# Antibody Fv mutants against an NlpC/P60 family protein

The target was an NlpC/P60 family protein from Actinomycetes.

Target sequence: MASPAQGTTLTRAEKVRHAYRIARNQLGDPYRYGAAGPRAFDCSGLSYYSYHRAGFWRLPRTSSRQARFARHIHRSRMRLGDLVFFYGGGGVYHVAMFAGWHNGHRIIIHSPHPGARVRRERIWTQNWFAGTLR

Starting Fv, numbered sequentially along each chain: VH: EVQLVESGPGLVQPSQSLSITCTVSGFSLDRFIDHWVRQSPGKGLEWLGVIWGVGDENYNAAFISRLSITKDNSKSQVFFKMNSLQPNDTAVYYCDRLDLVSSGITYWGQGTLVTVSA VL: DVLMTQSPLSLPVSLGDQASISCRSSQTVLDGHGHDMLEWYLQKPGQSPKLLIYKNPNRAYGVPDRFSGSGSGTDFTLKISRVEAEDLGVYYCFQPMYSPQTFGGGTKLEIK

All structures and outcomes were computed, not measured by experiment.

## Light-chain CDR3 and the CDR1 loops

Light-chain M97L, in CDR3, raised predicted binding over the starting design and became the incumbent. Both methionine and leucine hydrogen-bonded to target T125 through their own backbone, so the contacts did not explain the gain.

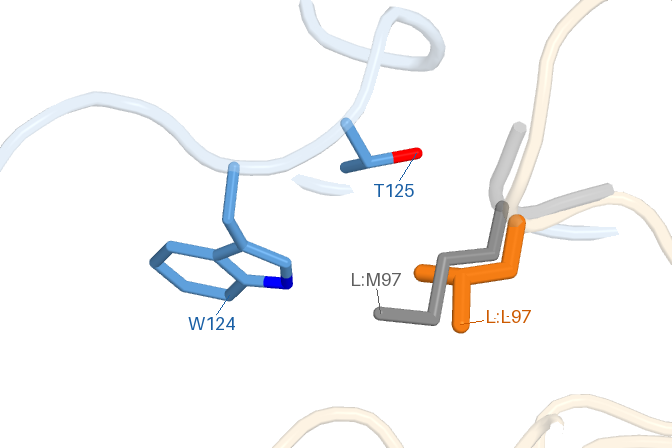
Light-chain M97L beside target W124 and T125, with the old side chain gray, the new one orange and target residues blue. These views use one predicted model apiece and draw its polar contacts as dashes; the description keeps to bonds found in a majority of the models.

Predicted binding by the double CDR1 mutant, heavy-chain R31Y with light-chain H33F, surpassed the incumbent's, and both mutations were kept. The arginine had hydrogen-bonded to the backbone of target A67, R68 and A70. Tyrosine instead lay against target R71 and H72 and bonded to the H72 backbone. Phenylalanine gave up the histidine's hydrogen bonds to target R119 and E121 and settled among target F86, Y93, H94, H110 and W124. Either new ring could have helped by covering aromatic surface, but their effects were not separated.

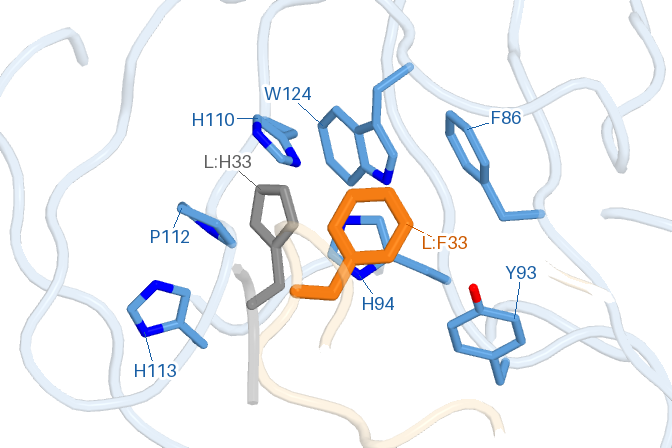
Light-chain H33F with target F86, Y93, H94, H110, P112, H113 and W124.

## Around the target's glycine loop and W124

For heavy-chain T106I, in CDR3, modelled binding stayed about the same, and the incumbent stood. Threonine had hydrogen-bonded to the backbone of target G89, which isoleucine, lacking a hydroxyl, only grazed. That bond appeared dispensable.

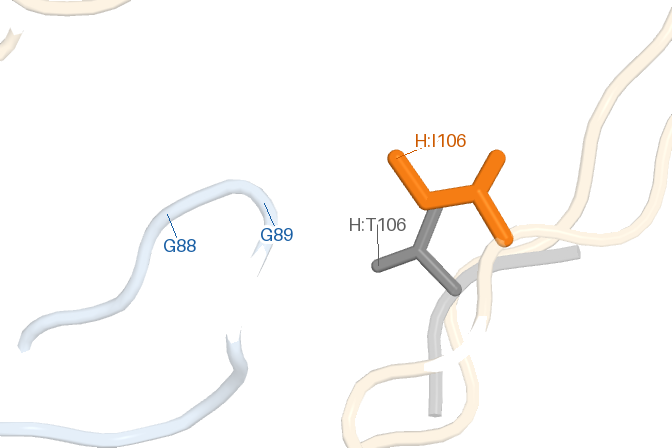
Heavy-chain T106I beside target G88 and G89.

Under heavy-chain Y31P plus light-chain G32P, both in CDR1 loops, the predicted interface became weaker, and the pair was dropped. Heavy-chain P31 still touched target H72 but lost the tyrosine's backbone bond and its contact with target R71. Light-chain P32 rested on target W124, which glycine had only brushed. Lost tyrosine contacts or proline's restriction of either loop might have been responsible.

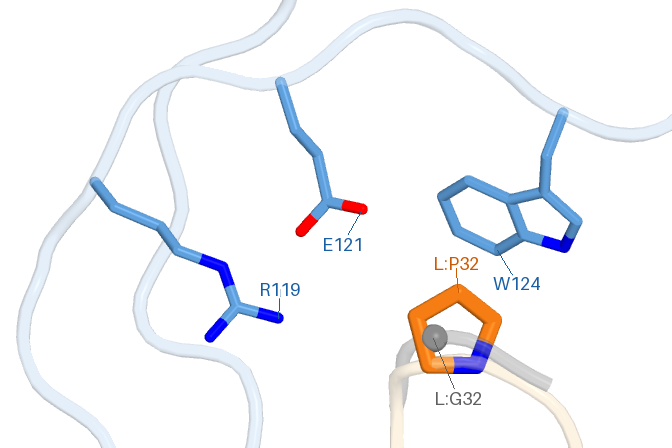
Light-chain G32P with target R119, E121 and W124.

Light-chain G34R, in CDR1, left predicted binding level with the incumbent and was not retained. Arginine leaned on target H113, which glycine had scarcely reached, but found no salt bridge. The position seemed to have room for a long side chain without rewarding it.

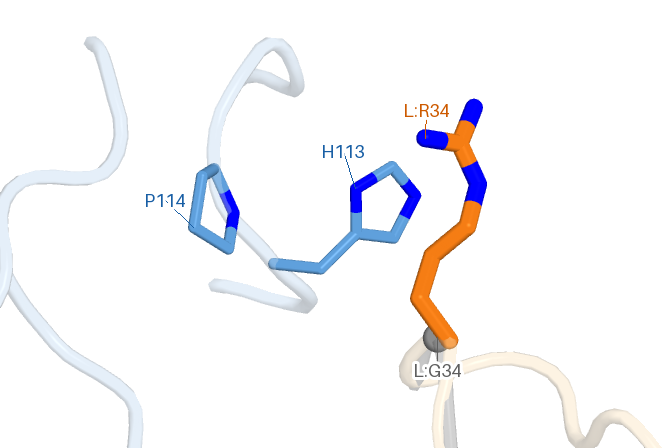
Light-chain G34R near target H113 and P114.

Computed binding by the light-chain framework mutant Y54N resembled that of the incumbent, which remained in place. Asparagine lay against target G90 as tyrosine had, suggesting that this contact needed no aromatic ring.

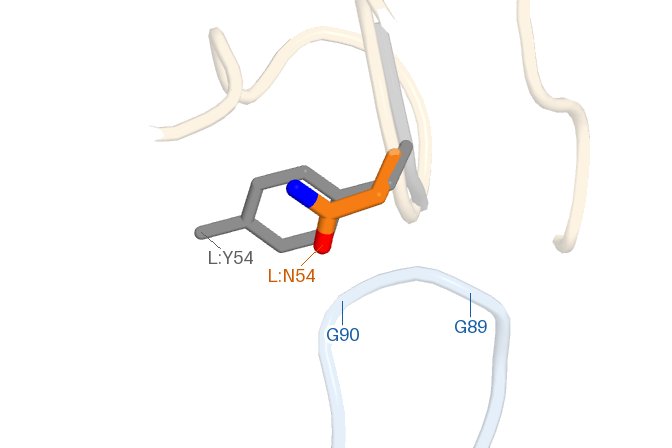
Light-chain Y54N beside target G89 and G90.

For light-chain G32R with E39Y, both in CDR1, predicted binding deteriorated sharply, and the mutant was discarded. Light-chain G32 had sat close to target E121 and W124, while light-chain E39 had hydrogen-bonded to the backbone of target G89. The mutant could not be placed reliably on the target, so its contacts were unknown. Crowding by either larger side chain was only a possibility.

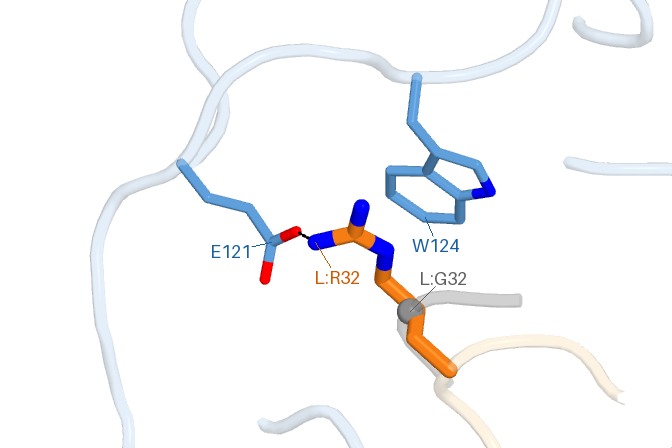
Light-chain G32R with target E121 and W124.

## Light-chain position 33, heavy-chain CDR2 and light-chain CDR3

Under heavy-chain N58T, in CDR2, plus light-chain F33Y, the modelled interface weakened, and neither mutation was kept. Threonine lost the asparagine's packing against target Q126. Tyrosine left target Y93 and H94 for I108 and E121, hydrogen-bonding to the backbone of target R122 and W124. Neighbouring light-chain D31 lost its bond to target Y93 and its packing on W124. The added hydroxyl may have drawn the ring into a less suitable position, though the heavy-chain mutation could also have mattered.

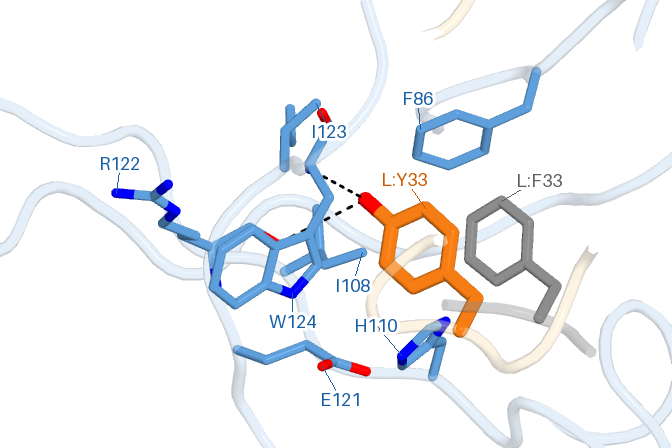
Light-chain F33Y with target F86, I108, H110, E121, R122, I123 and W124.

Light-chain F33A raised predicted binding and became the incumbent. Alanine retained only target H94 and W124 from the ring's aromatic partners. However, light-chain D31 regained a hydrogen bond to target W124, and heavy-chain H35 regained one to target Y87. A small side chain plausibly let the surrounding residues seat better, outweighing the lost packing.

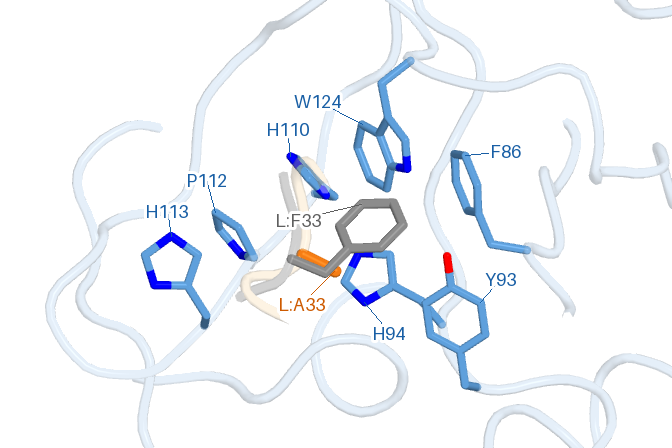
Light-chain F33A with target F86, Y93, H94, H110, P112, H113 and W124.

Predicted binding by the light-chain A33R and L97V mutant trailed far behind the incumbent's, and it was set aside. Valine preserved the backbone bond to target T125. Arginine reached the backbone of target Y93 and lay along target H94, P112 and H113, but lost alanine's contact with W124. Light-chain D31 also lost its bonds to target Y93 and W124. These changes pointed toward the bulky, charged arginine, although it was not tested alone.

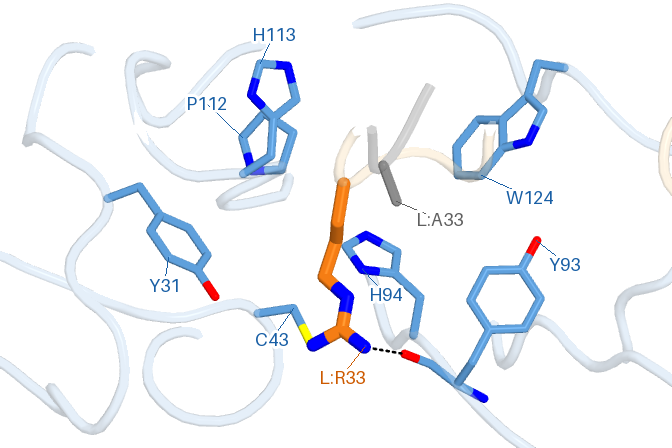
Light-chain A33R with target Y31, C43, Y93, H94, P112, H113 and W124.

## Target G90, R75 and the surface around W124

For light-chain Y54N, now tried on the incumbent carrying light-chain A33, expected binding again held steady, and tyrosine stayed. Asparagine maintained the contact with target G90, while light-chain D31 lost its bond to target W124 at no evident cost.

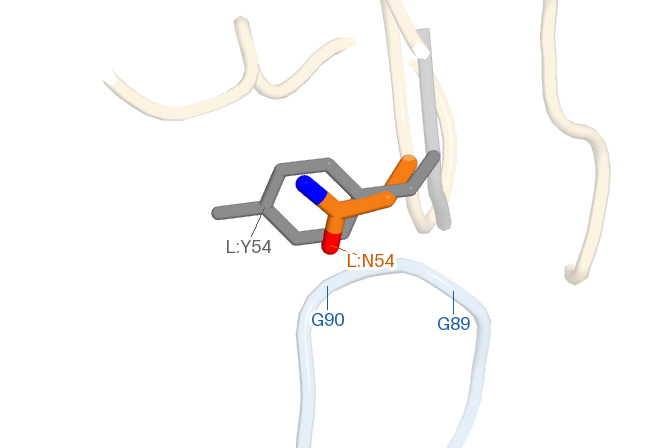
Light-chain Y54N next to target G89 and G90.

Under heavy-chain D56G, in CDR2, the predicted interface was neither stronger nor weaker, so the incumbent remained. Aspartate had rested against target H74 and R75 and bonded to the R75 backbone, whereas glycine hardly reached H74. Heavy-chain W52 gained a hydrogen bond to target Y87. Either this compensated or the aspartate had contributed little.

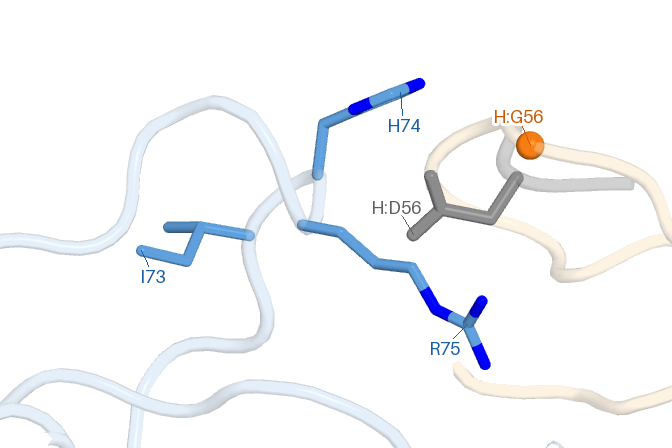
Heavy-chain D56G beside target I73, H74 and R75.

Light-chain A33D lowered predicted binding steeply and was rejected. Aspartate left alanine's partners, target H94 and W124, and bonded to the backbone of target R122, with its negative charge close to target E121. Repulsion probably disturbed the wider fit, since heavy-chain Y31 lost its bond to target H72, heavy-chain N58 left target Q126, and light-chain H35 left target Y93.

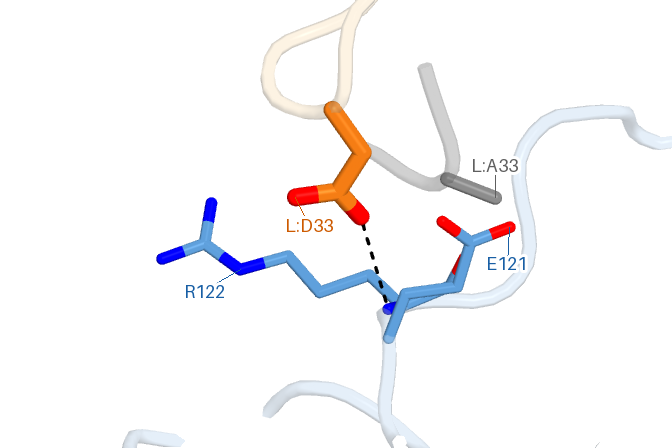
Light-chain A33D with target E121 and R122, the old binder laid onto the new pose.

Modelled binding by the mutant combining heavy-chain V50A (CDR2) and light-chain D31S (CDR1) resembled the incumbent's, and it was not adopted. Valine had only skimmed target Y87, and alanine made no lasting contact. Serine packed against target Y93 and W124 without aspartate's hydrogen bonds. Heavy-chain CDR3 gained packing on target A67, R68 and Y87, which may have offset these and other losses.

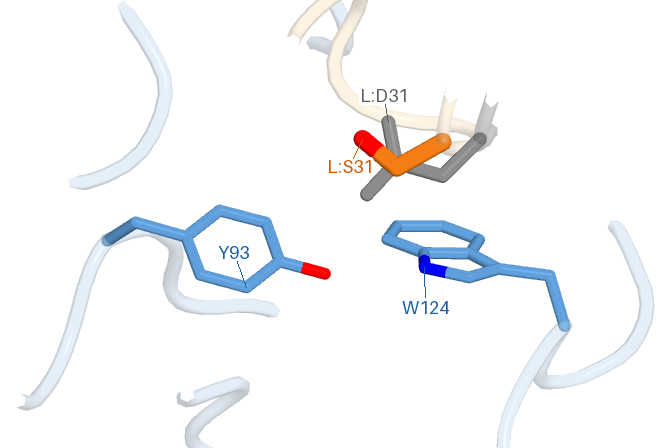
Light-chain D31S with target Y93 and W124.

## The whole interface

The best design carried heavy-chain R31Y and light-chain H33A and M97L. It was predicted to bind far better than the starting Fv, in a confidently modelled pose.

Final sequence: VH: EVQLVESGPGLVQPSQSLSITCTVSGFSLDYFIDHWVRQSPGKGLEWLGVIWGVGDENYNAAFISRLSITKDNSKSQVFFKMNSLQPNDTAVYYCDRLDLVSSGITYWGQGTLVTVSA VL: DVLMTQSPLSLPVSLGDQASISCRSSQTVLDGAGHDMLEWYLQKPGQSPKLLIYKNPNRAYGVPDRFSGSGSGTDFTLKISRVEAEDLGVYYCFQPLYSPQTFGGGTKLEIK

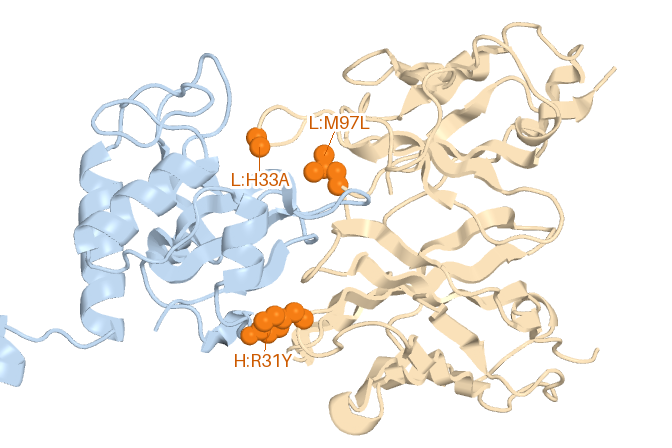
The final complex, with the target pale blue, the binder pale orange and side chains differing from the start as orange spheres.

The predictions favored a hydrophobic and aromatic heavy-chain face. Heavy-chain Y31 and V54 met the target around H72, while heavy-chain I33, W52, L98 and L100 together covered target Y87 and F129. Apart from position 31, these were never varied, so their importance was inferred from contacts alone.

On the light chain, the predictions favored a small, uncharged residue at position 33, against target H94 and W124, and leucine over methionine at 97. Light-chain D31, H35, M37 and K55 surrounded target Y93. Heavy-chain 56 and 106 and light-chain 34 and 54 tolerated the substitutions tried, without gain.

The clearest thing to avoid was a negative charge at light-chain 33, near target E121. Arginine or tyrosine there, and replacements of light-chain G32, were also disfavored, though only in double mutants. Overall, the predictions favored a side chain that fitted with its neighbours over one that made more contacts of its own.